# Editing a minibinder against 5-hydroxyisourate hydrolase

The target, bacterial 5-hydroxyisourate hydrolase: MSTLSTHVLDTAHGSPAAGISLVLETESGTVLFEGTTNVDGRCPGVPELPTGTYRLTFSVAAYFRGRGVHLPEPPFLDRVAIDFGIADPAGHYHVPLLVSPFGYSTYRGS

The starting minibinder: GLIVEIEAEAVYRDKNGRRRRRKIEISEPALDEDGEPIESDDEALSLAMDLLAESAAEIRDENEAAEFNLLNISIRVRPEQ

Modelled complex:
Amino acid sequence: MSTLSTHVLDTAHGSPAAGISLVLETESGTVLFEGTTNVDGRCPGVPELPTGTYRLTFSVAAYFRGRGVHLPEPPFLDRVAIDFGIADPAGHYHVPLLVSPFGYSTYRGS
Amino acid sequence: GLIVEIEAEAVYRDKNGRRRRRKIEISEPALDEDGEPIESDDEALSLAMDLLAESAAEIRDENEAAEFNLLNISIRVRPEQ
Repeated sequence: MSTLSTHVLDTAHGSPAAGISLVLETESGTVLFEGTTNVDGRCPGVPELPTGTYRLTFSVAAYFRGRGVHLPEPPFLDRVAIDFGIADPAGHYHVPLLVSPFGYSTYRGS
Repeated sequence: GLIVEIEAEAVYRDKNGRRRRRKIEISEPALDEDGEPIESDDEALSLAMDLLAESAAEIRDENEAAEFNLLNISIRVRPEQ
């Protein structure tokens, strides 16, 4: 089983994205975890995962609206989904998000 | 150990309404809360986001910034030599 973490930075304010909702799913769409980022932009309590393919989805538009940002209807970014794989059966995986209303990035170390 | 290298540009309006641009440059060893080397690239990248957020907060607070944005973000993790 491998551990999973995430970390969300709100680049439009230069701050952790506290209070963004996220959902972790298997490739088939089974929900494994739902959570909200804390004041540090992290989300503890994600279950350990076997090797496989997963999707982590962040509710970006809802977050920016909650922060008082006016967004178009529909918003340019609504939910942001990252499809990723766990190949190490006993590893540590970090799936971060850098996000603004108009763009996002994710990355992994080598 | 690992080295975290961060570059970014903070763009904002200061309290007088003037547009400003500040470069953020960070290069330092990746250390955990006990001061021990972080050996995982993923953990070092998570630390890098903390460092970037802290630097951005200092700029924002010192300048009473409005319309703040981080642009041109580059985060690298490399081994020490």

Every structure and outcome here was a computer prediction, with nothing measured in a laboratory.

## The target's H13 to P16 stretch

The first candidate carried the edit F68G, which was predicted to be tolerated. In a binder loop, F68 had rested against the target's H13 and G14. Glycine gave up the ring but formed a backbone-to-backbone hydrogen bond with G14, which may have compensated. The starting design remained the template, meaning the best design so far and the basis for the next edit.

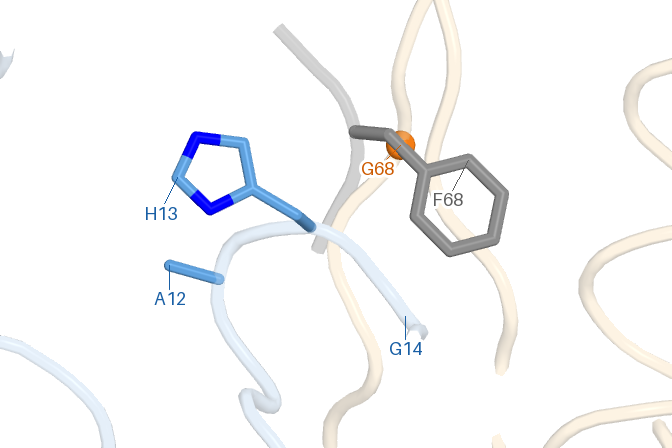
F68G beside target residues A12, H13 and G14, with the old side chain in gray, the new residue in orange and the target in blue. These views use one predicted model apiece and draw its polar contacts as dashes; the discussion ignores those that don't recur across predictions.

A56E, in the binder's first helix, gave a far poorer predicted binder. The alanine's methyl group had lain against the target's G14, whereas the glutamate candidate could not be placed on the target with confidence. That left no new contacts to interpret, though a long, charged side chain plausibly lacked room so near the target's backbone. The template kept A56.

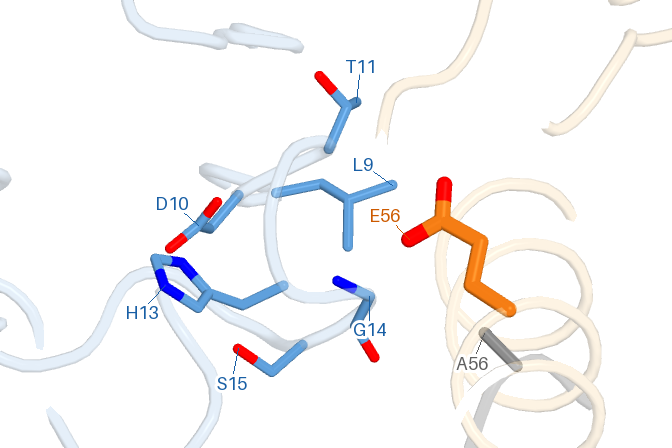
A56E with target residues L9, T11, H13, G14 and S15.

A helical turn away, A53Y was predicted to be damaging. The binder's A53 had sat next to the target's P16, and tyrosine yielded no reliable arrangement of the complex. The ring may have been too bulky, but no contacts were available to confirm this, and the edit was dropped.

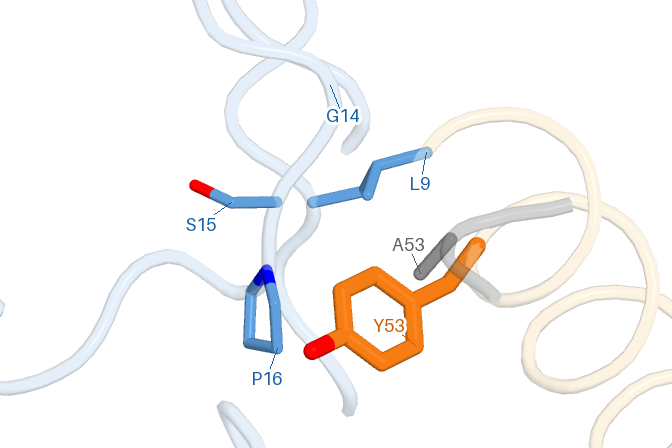
A53Y near target residues L9, G14, S15 and P16.

## The helix face opposite target H7, L9 and R42

With S46D, predicted affinity increased. The binder's S46, also in the first helix, had hydrogen-bonded to the target's H7 and R42 and touched H94. Aspartate preserved the histidine contacts and turned the link to R42 into a salt bridge, a pairing of opposite charges. That pairing probably outweighed the hydrogen bonds lost elsewhere, including one from binder D50 to target H7. This candidate became the template.

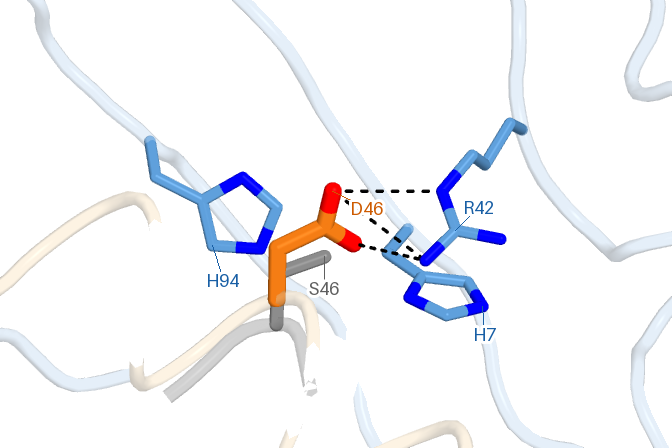
S46D with target residues H7, R42 and H94.

The A53L candidate came out behind in the prediction. Alanine had only grazed the target's L9, G14 and P16, while leucine settled against L9, S15 and P16. Elsewhere, however, binder M49 lost touch with target V8, A56 with target G14, and F68 with target H13. The larger side chain may have made its own contacts at its neighbours' expense, and the template stayed as it was.

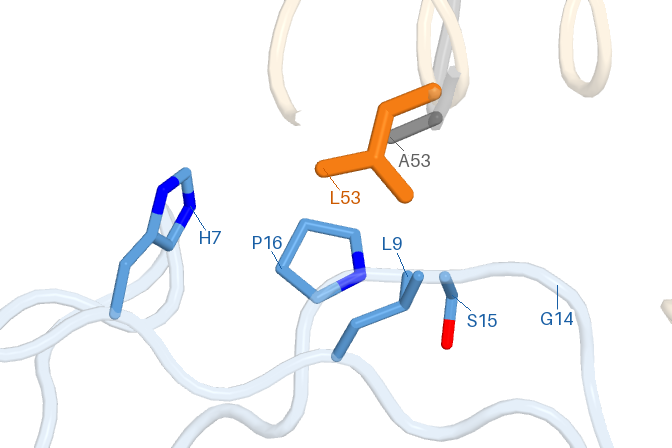
A53L among target residues L9, G14, S15 and P16.

M49Y brought a large predicted loss. From the middle of the binder's helix, methionine had reached the target's H7, V8, L9 and L98. Tyrosine still met H7, V8 and L9 and added a hydrogen bond to the V8 backbone, but it no longer reached L98. A rigid ring seemed to fit this site less well than a flexible chain, and it was not retained.

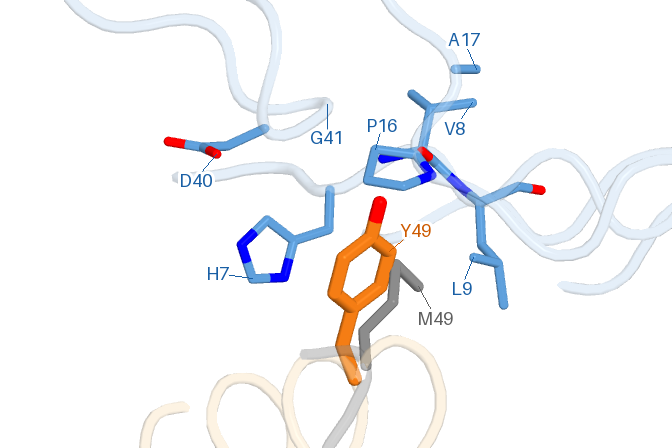
M49Y with target residues H7, V8, L9 and P16.

## The patch around target H94 and R108

D42E left predicted affinity about the same. Near the start of the binder's helix, D42 had leaned on the target's H94, hydrogen-bonded to its backbone and formed a salt bridge with R108. The longer glutamate lost that hydrogen bond but kept the salt bridge and touched both H92 and H94, suggesting that charge mattered more than exact length. The template kept aspartate.

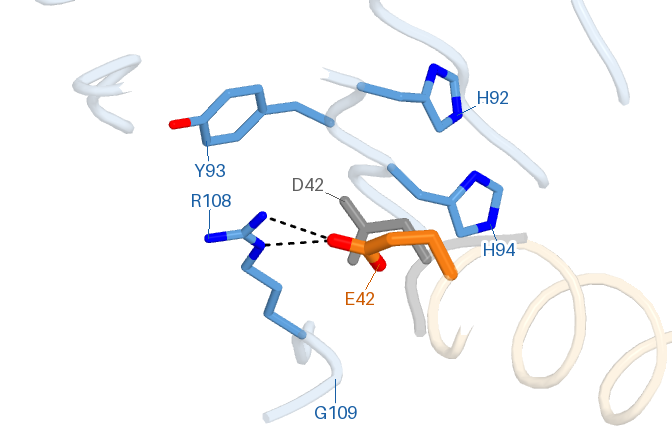
D42E beside target residues H92, H94 and R108.

D42L was predicted to be severely damaging. Leucine, roughly aspartate's shape but nonpolar, had no side-chain group able to pair with the target's R108 or bond to the H94 backbone. The edit was discarded, and since no trustworthy binding position emerged, this explanation rested on chemistry alone.

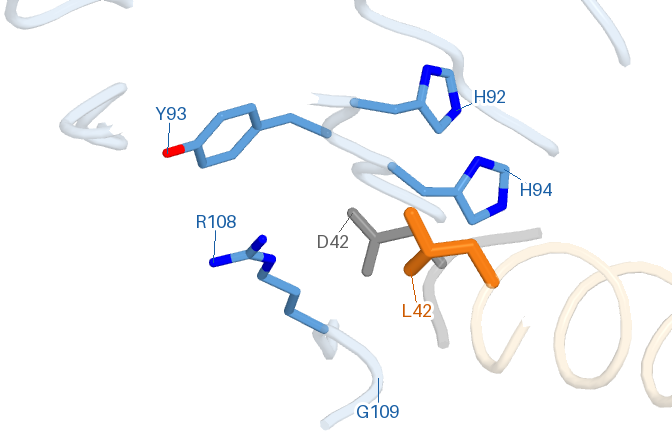
D42L beside target residues H92, H94 and R108.

Predicted affinity decreased sharply with D42F. Phenylalanine spread over the target's H92, H94, G109 and S110, but the salt bridge and backbone hydrogen bond were gone. Binder L45 also parted from target R108 and G109, and binder D46 from target H94. Nonpolar contact was apparently a poor substitute for the acid's interactions, so D42 stayed.

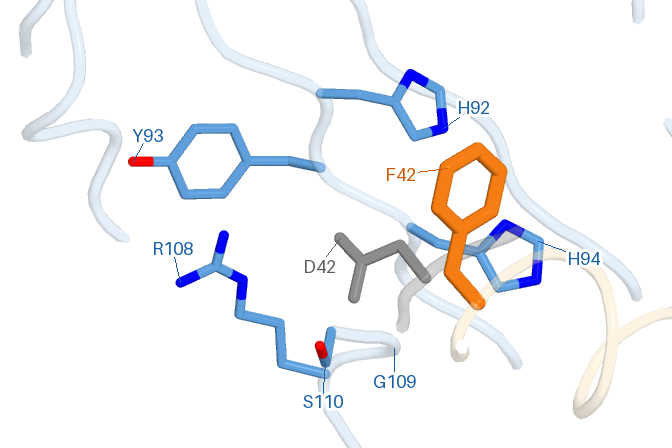
D42F with target residues H92, H94, R108, G109 and S110.

## The site lined by target H7, H94 and Y107

M49E produced a large predicted gain. Methionine had offered only nonpolar contact with the target's H7, V8, L9 and L98. Glutamate hydrogen-bonded to the target's H7, H94 and Y107 while also lying against L9 and P96. Histidine and tyrosine can donate hydrogen bonds to a carboxylate, so the likely explanation was that glutamate satisfied polar groups that methionine could not. Although binder L45 lost contact with target G109, and binder L52 with target L9, this candidate became the template, carrying D46 and E49.

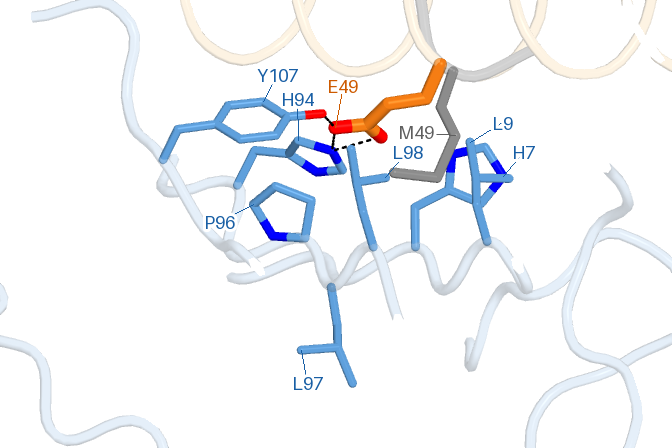
M49E among target residues H7, L9, H94, P96, L98 and Y107.

## The flanks of the interface

The paired edits S40D and E43F were predicted to be tolerated. Binder position 40, in the loop before the helix, went from no lasting contact to brushing the target's H92. On the helix, F43 rested against that same histidine, which E43 had scarcely reached. The extra contact brought no evident net benefit, and neither edit was carried forward.

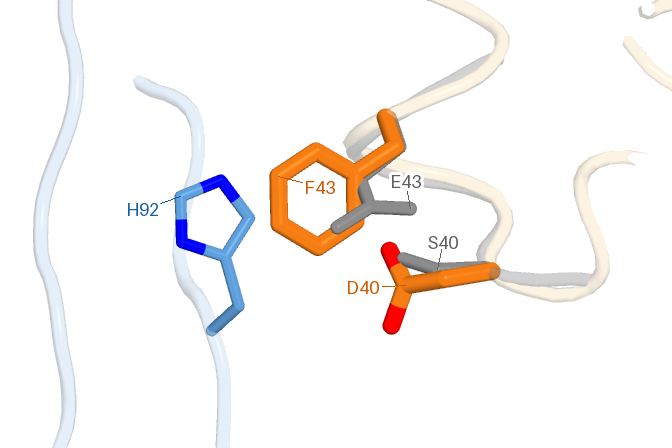
S40D and E43F near target residue H92.

A candidate combining A53L and A66T came out ahead in the prediction. Leucine again replaced alanine's glancing contacts with closer ones to the target's L9, S15 and P16, this time without costing its neighbours theirs. Binder position 66, in a loop, made no consistent contact as either alanine or threonine. Since A53L alone had been a predicted loss earlier, context appeared to matter: E49 may have let the helix accommodate leucine, or T66 may have helped indirectly. Neither edit could be credited separately, and both entered the template.

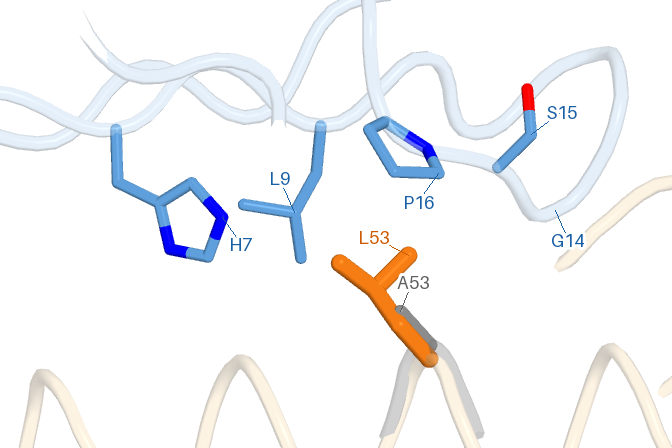
A53L with target residues H7, L9, G14, S15 and P16.

F68P made little difference to predicted affinity. In this template, binder F68 had touched the target's H13 and G14 and shared a backbone hydrogen bond with H13. Proline bonded through its backbone to G14 instead. Binder E67 gained contact with target H13 and a salt bridge to target R67, while binder R60 lost its bond to the H13 backbone. These exchanges seemed to balance, and F68 remained.

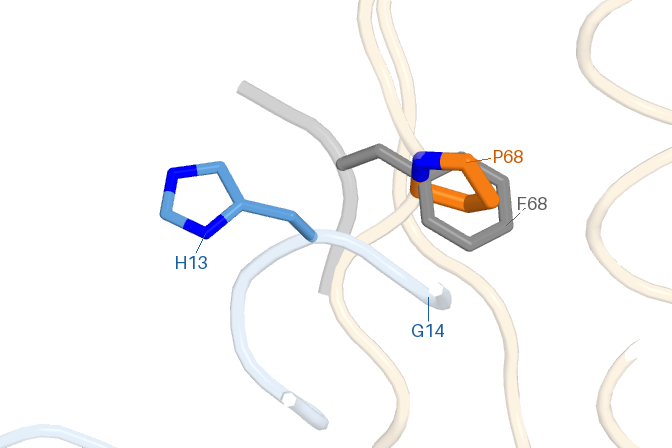
F68P beside target residues H13 and G14.

## The acidic face of the binder's helix

Together, E49M and D50E gave a much poorer predicted binder. Methionine returned to the target's L98 but forfeited glutamate's hydrogen bonds to H7, H94 and Y107. At binder position 50, glutamate maintained the salt bridge to target R42 and also touched H7. The contacts pointed to position 49 as the likelier cause, though this candidate could not separate the edits. Both were dropped.

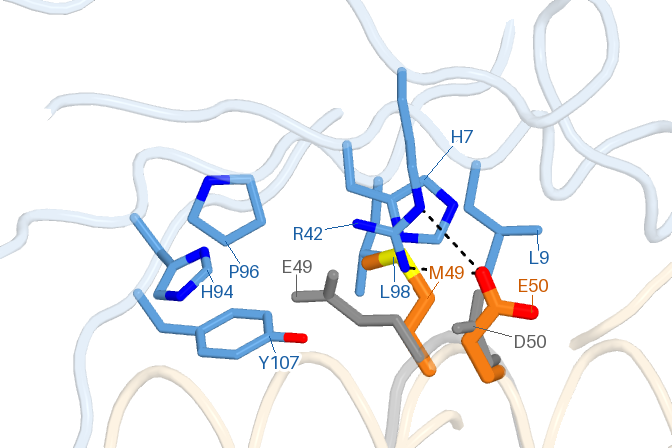
E49M and D50E with target residues H7, R42, H94, L98 and Y107.

D42W resulted in a predicted loss. The binder's aspartate had by now been touching the target's H92, Y93, H94 and R108, with its backbone hydrogen bond and salt bridge intact. Tryptophan reached only H92, and binder E49 lost contact with target P96. As with leucine and phenylalanine, removing the charge was a plausible cause, and the template was unchanged.

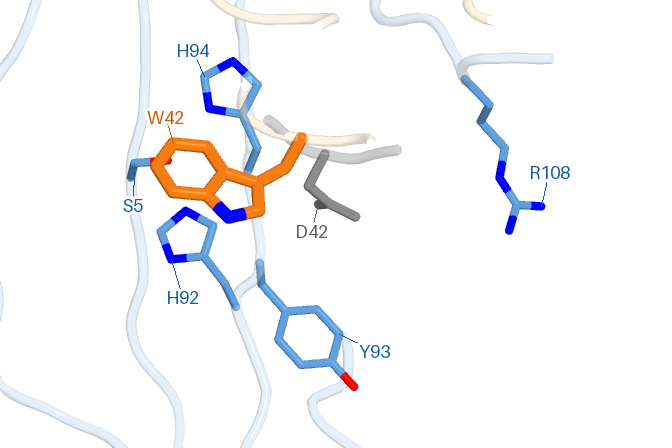
D42W near target residues H92, Y93, H94 and R108.

With E49N, the candidate fell far behind in the prediction. Asparagine, shorter and uncharged, still touched the target's L9 and hydrogen-bonded to Y107, but it missed H7, H94 and P96. Polarity alone thus appeared insufficient, although the loss of reach could not be distinguished from the loss of charge. E49 stayed.

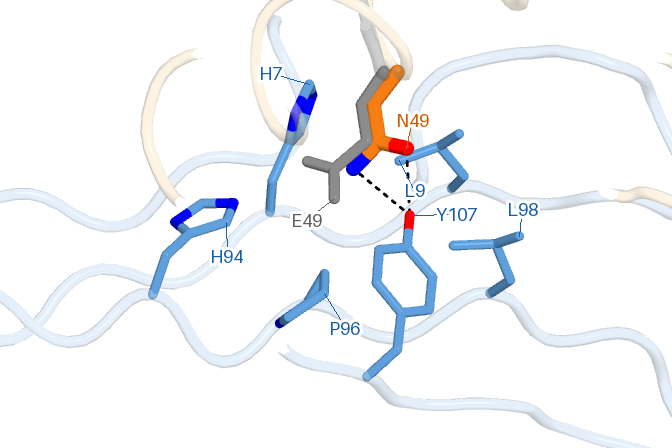
E49N among target residues H7, L9, H94, P96 and Y107.

The combination of L45A and E49M was predicted to be strongly damaging. On the binder's helix, L45 had lain against the target's Y107 and R108. Alanine lost R108 but still met Y107, adding a hydrogen bond through its own backbone. Methionine at binder position 49 again made only nonpolar contacts where glutamate had made hydrogen bonds. The share due to L45A was unresolved, and neither edit was kept.

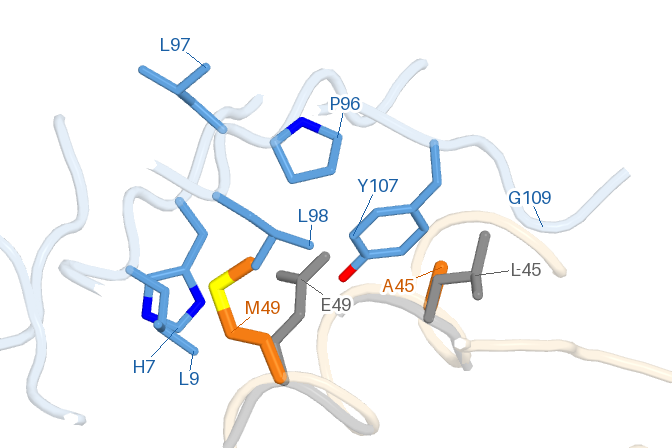
L45A and E49M with target residues H7, L9, L98, Y107 and G109.

E49M by itself caused a large decrease in predicted affinity. Methionine touched the target's H7, L9 and L98, and glutamate's network with H7, H94 and Y107 disappeared. Binder D46 picked up hydrogen bonds to target H7 and H94, apparently without making up the difference. This edit alone was therefore enough for a large predicted loss, so the paired candidates said little about D50E or L45A. The template retained E49.

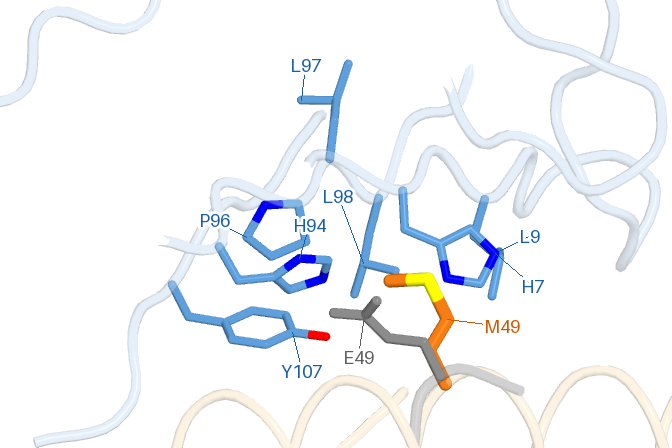
E49M with target residues H7, L9, H94, L98 and Y107.

## The whole interface

The best design overall carried S46D, M49E, A53L and A66T. It was a far better predicted binder than the starting design, and its interface was modelled with confidence.

Its sequence: GLIVEIEAEAVYRDKNGRRRRRKIEISEPALDEDGEPIESDDEALDLAEDLLLESAAEIRDENEATEFNLLNISIRVRPEQ

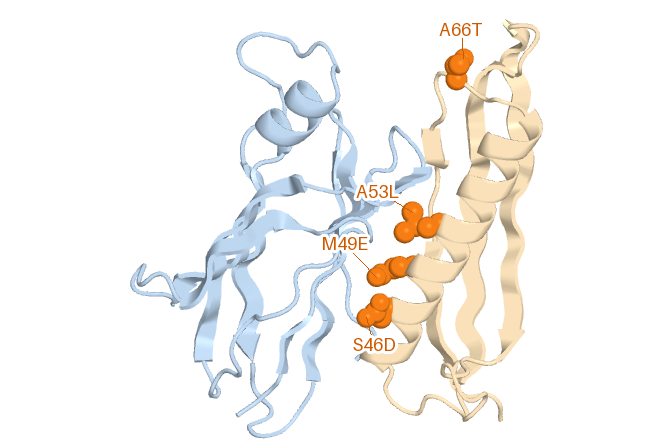
The whole final complex, with the target in pale blue, the binder in pale orange and the side chains that differ from the start as orange spheres.

The predictions favored a helix presenting acidic side chains to the target's histidines and arginines. The clearest preference was for glutamate at binder position 49, within hydrogen-bonding reach of target H7, H94 and Y107. They also favored aspartate or glutamate at position 42, facing target R108, and aspartate at position 46, joining binder D50 at target R42.

Further along the helix, the predictions favored a close nonpolar fit: a small residue at position 56 against target G14, and leucine at position 53 against target L9, S15 and P16, though only in a design that also had E49 and T66. Binder L45, R60, L70, I73 and I75 supplied surrounding contacts whose individual worth was not tested. Position 68 accepted glycine or proline, each making a backbone hydrogen bond to the target.

The choices to avoid, according to the predictions, were methionine, tyrosine or asparagine at binder position 49, hydrophobic replacements for the acid at 42, tyrosine at 53 and glutamate at 56. Negative charge was favored where the target offered it a partner, and added bulk was no guarantee of a predicted gain.